# Editing a minibinder against Alkaline shock protein 23

The target is Alkaline shock protein 23 from Yanshouia hominis, or possibly one domain of it.

Target sequence: MNERIHEGAVGTLRISKEVLVTIAGTAASEVEGVESLAASPVDFKGMLSRRSFPKAVNIALNDDMAEITLHLVLKRGVKIPVISEKVQKAVKESIQSMTAITVSKVNIFVEGIAYEAGEQQA

Starting binder: SIFDGVESVEFPLTEKTTKNFARLLLFLAKQLPPDPKAKEQRKLVDKLLKGEISAKEFLRRARKLFKPVKERFFIEYTINQ

Computed backbone of the complex, before any changes:
Amino acid sequence: MNERIHEGAVGTLRISKEVLVTIAGTAASEVEGVESLAASPVDFKGMLSRRSFPKAVNIALNDDMAEITLHLVLKRGVKIPVISEKVQKAVKESIQSMTAITVSKVNIFVEGIAYEAGEQQA
Amino acid sequence: SIFDGVESVEFPLTEKTTKNFARLLLFLAKQLPPDPKAKEQRKLVDKLLKGEISAKEFLRRARKLFKPVKERFFIEYTINQ
Repeated sequence: MNERIHEGAVGTLRISKEVLVTIAGTAASEVEGVESLAASPVDFKGMLSRRSFPKAVNIALNDDMAEITLHLVLKRGVKIPVISEKVQKAVKESIQSMTAITVSKVNIFVEGIAYEAGEQQA
Repeated sequence: SIFDGVESVEFPLTEKTTKNFARLLLFLAKQLPPDPKAKEQRKLVDKLLKGEISAKEFLRRARKLFKPVKERFFIEYTINQ
């Protein structure tokens, strides 16, 4: 307990909040059962902007702590509490594995359920 | 660190947090079209994660191998002398 050495730093890293938003949004969107994030119905940039989640991902930073809020559209047929917990874990693990930031809270808002694609109708 | 309203967070790069930073570098590289340096980038990160190189050595080599990211979507780091 008393021998945790903190002076082993070999440098300093500074990252923008937008990097954290990208990590969180990508982690959430990759969870099985998540259809999409509920922001940006239009994408004018094309490439990197598909990975930009400014409205669907909100991060409140306080020192090395982050409170994250996500707005999701889930796939049809999923159990919302189950998928929400998986998203919370995935987002927390991604942020904490790529930064020194502690995720104190991940809030999930389910904005909608995707229409099942098995039968297409005009 | 001059930013027109752009929030950022700063933390020390230790042996542990440099591993986290290496993972971030690979993650950011995947957000772009395939990079001809992708194999070399992954190999360098693997060496760090396996403990085959120090954090300081990783950072020195990473500065040449990963392109800087600027503007509102940025990563800035220093290496102590």

All structures and binding effects here come from computation, not from measurement.

## 1. L24P

Q: Leu24, in the binder's first helix, rests on the target's Val19, Ile23 and Met98. Is L24P predicted to improve on the parent, the best design so far?

A: No, it is a large step backward. Proline keeps only Met98, and the binder's Asn20 loses its hydrogen bonds to the target's backbone. Proline probably both underfills this hydrophobic patch and distorts the helix.

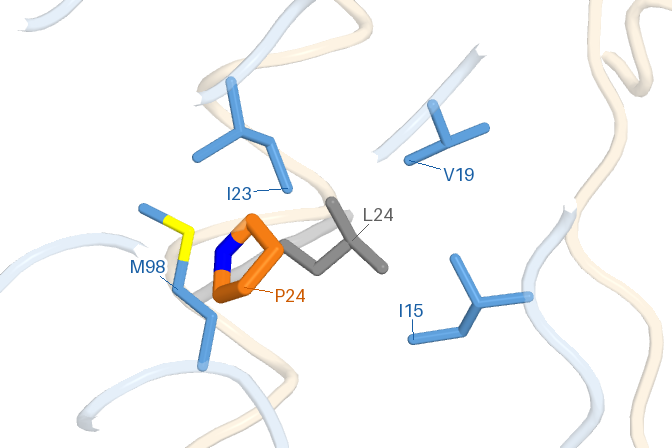
L24P near the target's Val19, Ile23 and Met98, with the old side chain gray, the new one orange and target residues blue. Each close-up shows one of several predicted models, with close polar atoms joined by dashes; the text follows the consensus of the predictions, so the two can differ.

## 2. Q31K

Q: Gln31, later in that helix, grazes the target's Thr22 and Thr26. Does Q31K push predicted affinity up or down?

A: Down. Lysine lies against both threonines and hydrogen-bonds to Thr26, so the contacts do not explain the loss.

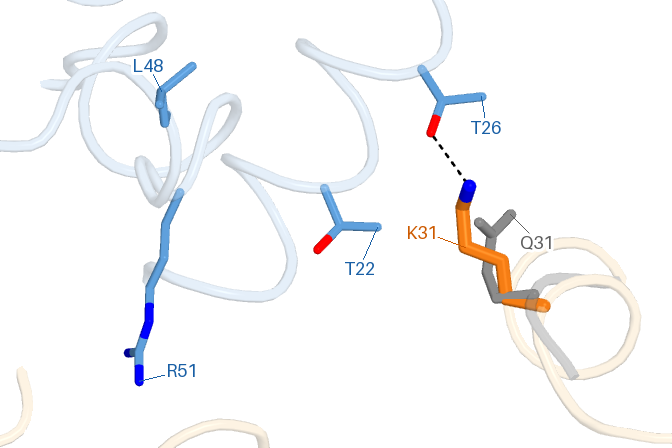
Q31K with the target's Thr22, Thr26, Leu48 and Arg51.

## 3. L48V

Q: Leu48, in the binder's second helix, has no lasting contact with the target. What happens to modelled binding with L48V?

A: It increases, and this variant becomes the parent. Valine makes no lasting contact either, so the effect may come through the binder's own packing.

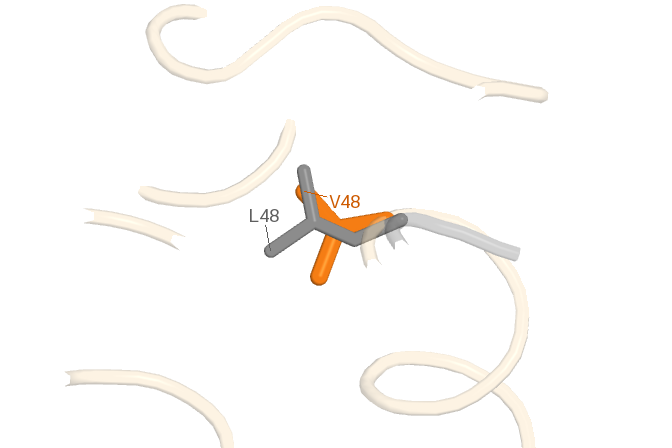
L48V, with no target residue near enough to draw.

## 4. A55M

Q: Ala55, in the binder's third helix, just brushes the target's Val10. Is A55M expected to beat the parent?

A: No, it is a step backward. Methionine settles against Val10, but the binder's Arg23 loses its hydrogen bond to the backbone of the target's Ser97. The added bulk may shift how the binder sits.

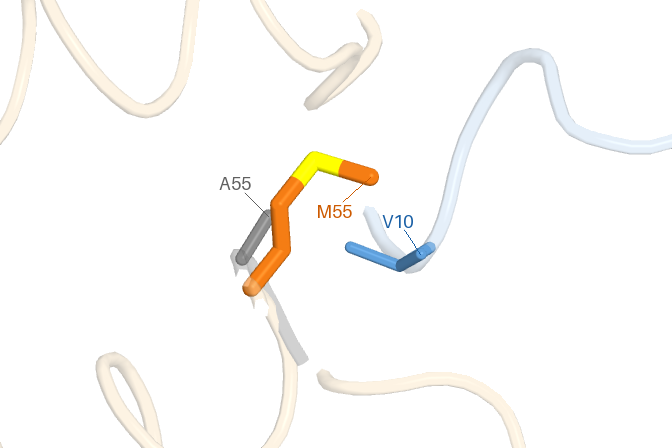
A55M beside the target's Val10.

## 5. F3Q

Q: Phe3, in the binder's opening loop, lightly touches the target's Arg14. Which way does F3Q move predicted affinity?

A: Far down, although glutamine hydrogen-bonds to Arg14. The contacts leave this unexplained; perhaps the aromatic ring helps organize the loop.

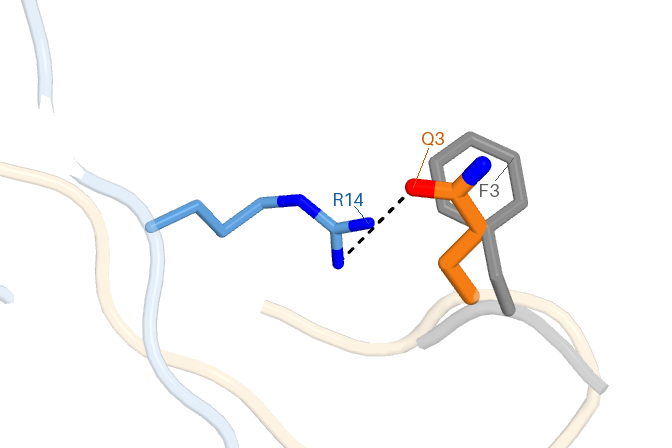
F3Q beside the target's Arg14.

## 6. L24M

Q: Suppose L24M replaces the binder leucine that covers the target's Val19, Ile23 and Met98. What happens to computed binding?

A: It decreases. Methionine trades Val19 for Ile15, and the binder's Asn20 and Arg23 lose hydrogen bonds to the target's Gln96 and Ser97 backbone. Proline also gave up Val19, suggesting that leucine's branched shape fits this patch better.

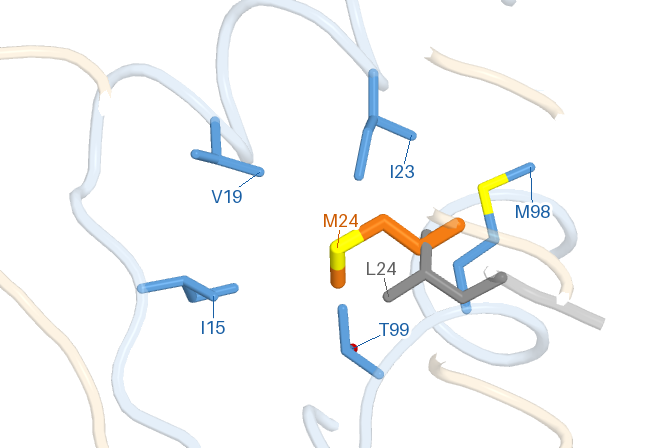
L24M among the target's Ile15, Val19, Ile23 and Met98.

## 7. F27N

Q: Phe27, in the binder's first helix, spans the target's Thr22, Ile23, Thr26 and Met98. Is F27N a predicted improvement?

A: No, it is far worse. Asparagine reaches only Met98. A small polar side chain likely leaves bare the surface that the ring covered.

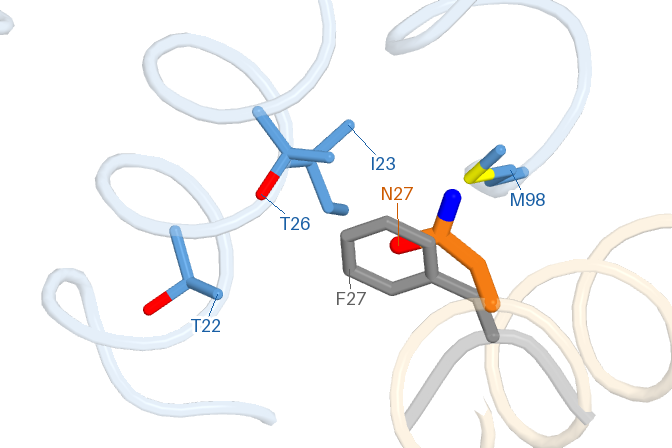
F27N with the target's Thr22, Ile23, Thr26 and Met98.

## 8. F11M

Q: Phe11, in the binder's first strand, pairs its backbone with the target's Leu13 and nestles against Leu13, Ile15, Thr99 and Ala100. Does F11M raise or lower expected affinity?

A: It lowers it sharply. Methionine keeps the pairing and exchanges Thr99 for Ile101, while the binder's Thr78 loses a hydrogen bond to the target's Thr12. A flexible chain may fill this site less firmly than a ring.

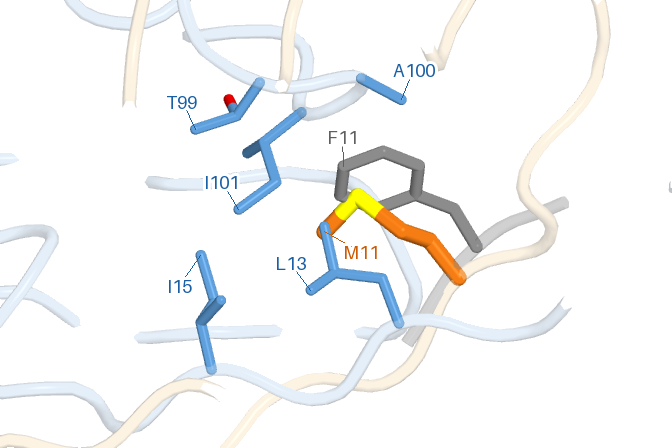
F11M among the target's Leu13, Ile15, Thr99, Ala100 and Ile101.

## 9. I79N

Q: Ile79, in the binder's second strand, skims the target's Val10 and Gly11. What does I79N do to predicted binding?

A: Binding stays about level, and the parent is kept. Asparagine has no stable target contact and a few contacts elsewhere lapse, so the isoleucine seems to contribute little.

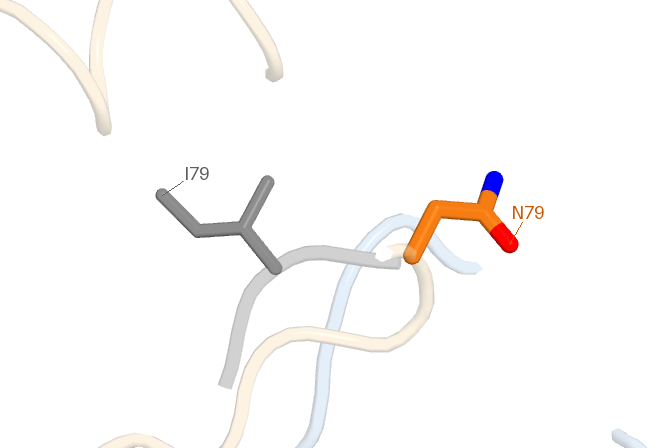
I79N, with the old binder laid onto the new pose and no target residue near enough to draw.

## 10. E10S

Q: Glu10, in the binder's first strand, lies against the target's Thr12 and Arg14. Is E10S computed to outdo the parent?

A: No, it falls behind. Serine touches only Arg14. The likely costs are shorter reach and the loss of a negative charge beside the arginine.

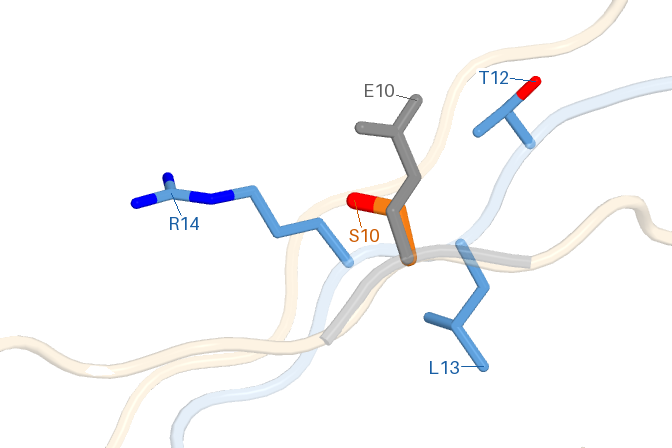
E10S with the target's Thr12, Leu13 and Arg14.

## 11. F11I

Q: The binder's Phe11 sits among the target's Leu13, Ile15, Thr99 and Ala100. Does F11I send modelled affinity up or down?

A: Neither, it seems, so phenylalanine stays. Isoleucine keeps the backbone pairing but touches only Leu13 and Ile101. Contacts do not explain why it fares better than methionine; its β-branched shape, which suits strands, may compensate.

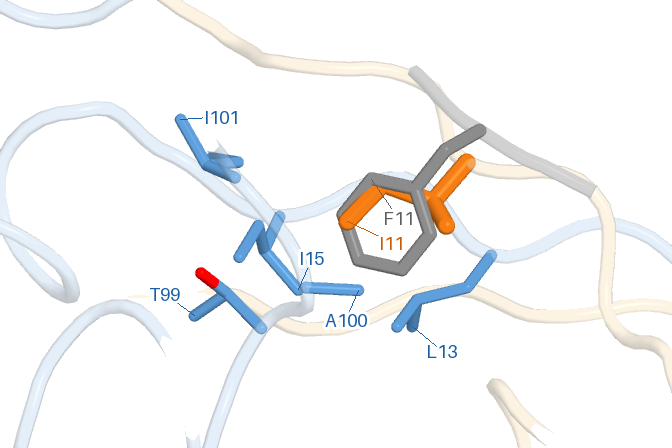
F11I among the target's Leu13, Ile15, Thr99, Ala100 and Ile101.

## 12. A55E

Q: The binder's Ala55 has only glancing contact with the target's Val10. What happens to predicted binding with A55E?

A: It drops steeply, though the contact remains just as faint. Together with methionine, this suggests that the position prefers a small residue, with charge perhaps an added burden.

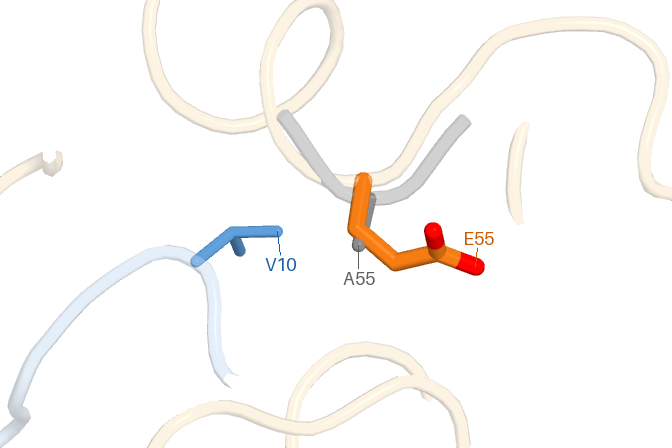
A55E beside the target's Val10.

## 13. K56E

Q: Lys56, in the binder's third helix, leans on the target's Val10. Is K56E predicted to be an improvement?

A: No, it is a major setback. Glutamate still meets Val10, but the binder's Thr78 loses a hydrogen bond to the target's Thr12. The charge reversal may unsettle this region, though the contacts hardly account for so large a loss.

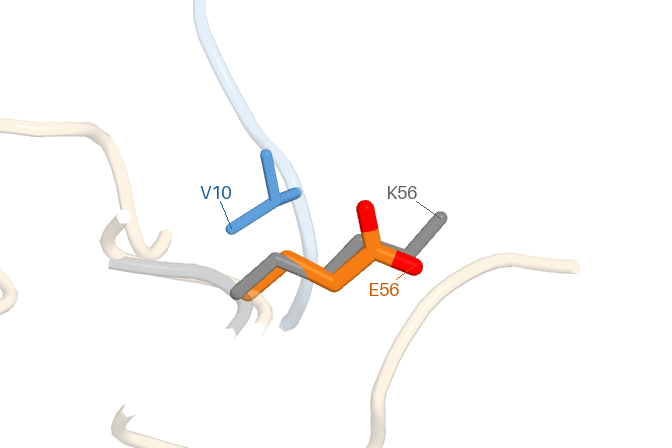
K56E beside the target's Val10.

## 14. E76D

Q: Glu76, in the binder's second strand, makes backbone hydrogen bonding and a salt bridge with the target's Arg14. Which way does E76D push computed affinity?

A: Down. Aspartate keeps both interactions, but the binder's Ser8 loses its hydrogen bond to Arg14. The shorter acid may hold the arginine in a less useful position.

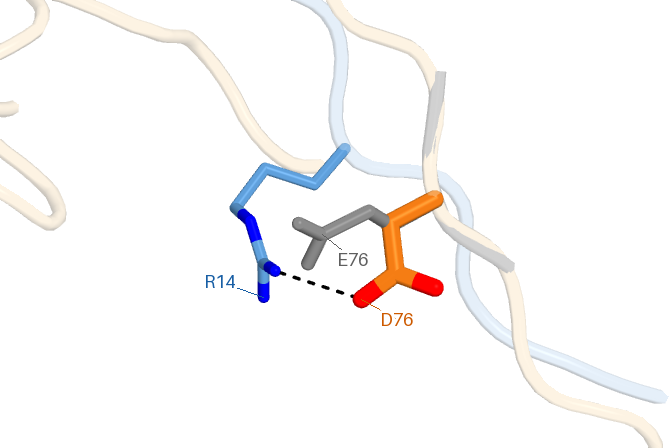
E76D beside the target's Arg14.

## 15. L32P

Q: Leu32, in the loop after the binder's first helix, makes no persistent target contact. What does L32P do to expected binding?

A: It weakens it greatly. Proline also stays clear of the target, yet the binder's Arg23 loses its hydrogen bond to the target's Ser97. Proline's rigid backbone may disturb the preceding helix.

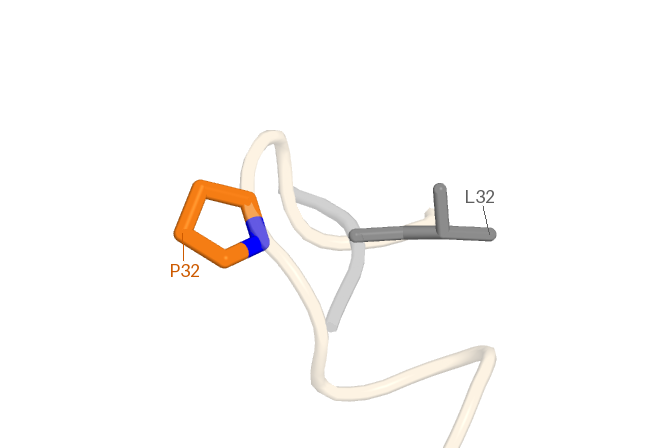
L32P, with no target residue close enough to show.

## 16. F11Y

Q: F11Y adds a hydroxyl to the binder ring that contacts the target's Leu13, Ile15, Thr99 and Ala100. Is it predicted to improve on the parent?

A: Yes, and it becomes the new parent. Tyrosine keeps the pairing with Leu13, swaps Ile15 for Ile101 and hydrogen-bonds to the backbone of Ala100. It probably gains by adding a polar anchor while retaining a rigid ring.

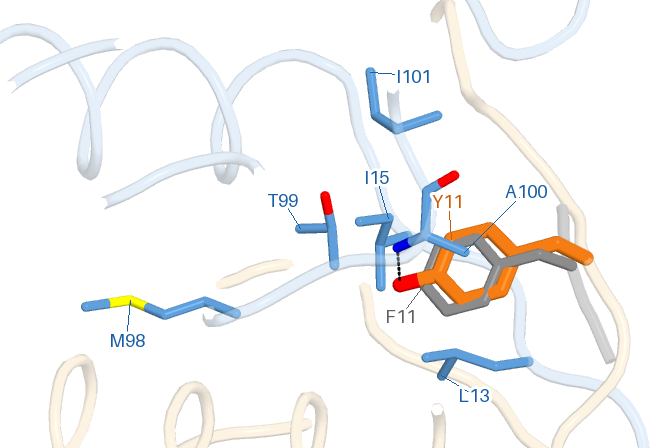
F11Y among the target's Leu13, Ile15, Thr99, Ala100 and Ile101.

## 17. N80Y

Q: Asn80, near the binder's end, hydrogen-bonds to the backbone of the target's Ala9 and pairs with Val10. Does N80Y move predicted affinity up or down?

A: Neither noticeably, so the parent stands. Tyrosine keeps the pairing and spreads from Ala9 to Thr12, but gives up the Ala9 hydrogen bond. The changes may cancel.

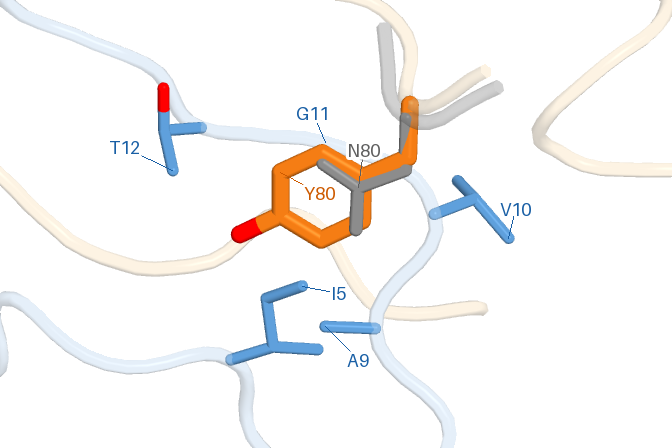
N80Y along the target's Ala9, Val10, Gly11 and Thr12.

## 18. T78N

Q: Thr78, in the binder's second strand, bonds to the backbone of the target's Thr12 through both main chain and side chain. What happens to modelled binding with T78N?

A: It stays put, and the edit is not carried forward. Asparagine makes the same bonds, so either small polar residue appears to serve.

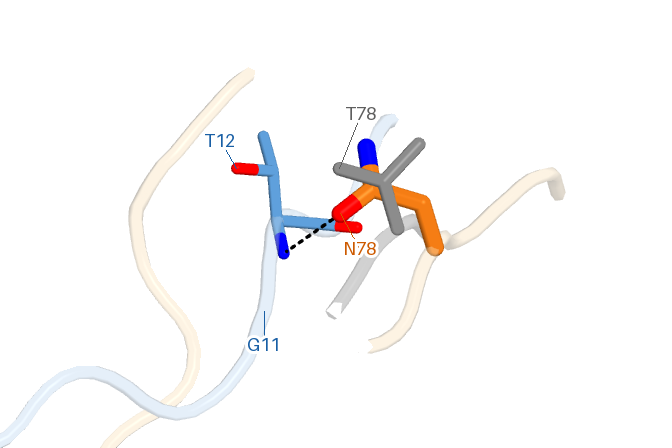
T78N beside the target's Gly11 and Thr12.

## What this target wants

The best design carries L48V and F11Y. It is predicted to bind far better than the start, with a confidently modelled interface.

Final binder: SIFDGVESVEYPLTEKTTKNFARLLLFLAKQLPPDPKAKEQRKLVDKVLKGEISAKEFLRRARKLFKPVKERFFIEYTINQ

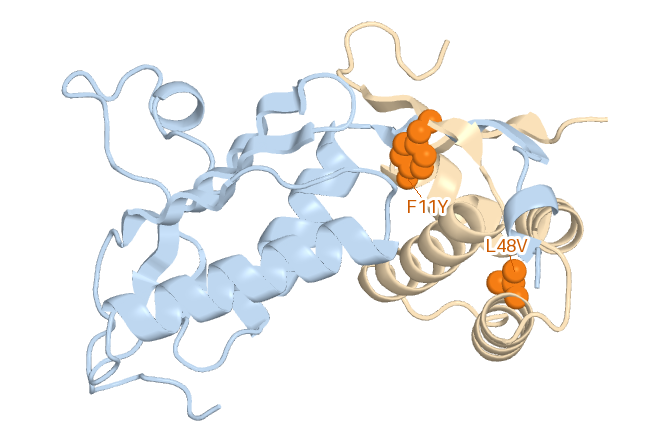
The final complex, with the target pale blue, the binder pale orange and the changed side chains as orange spheres.

The predictions favor a binder whose two strands pair with the target's backbone between Val10 and Lys17. Binder position 11 does best with tyrosine, which joins hydrophobic packing to a hydrogen bond with the target's Ala100. Near the target's Arg14, the binder's Phe3, Glu10 and Glu76 all outperform the replacements tried. Binder positions 78 to 80 are more forgiving.

On the binder's first helix, the predictions favor branched Leu24 and aromatic Phe27 over the target's Ile23 and Met98, with Asn20 and Arg23 bonding to the target's backbone nearby. Elsewhere in the binder they prefer glutamine at 31, valine at 48, a small residue at 55 and lysine at 56.

They disfavor proline in or just after the first helix, methionine at 11 or 24, polar replacements for Phe3 or Phe27, and glutamate at 55 or 56. An extra contact alone does not ensure better predicted binding.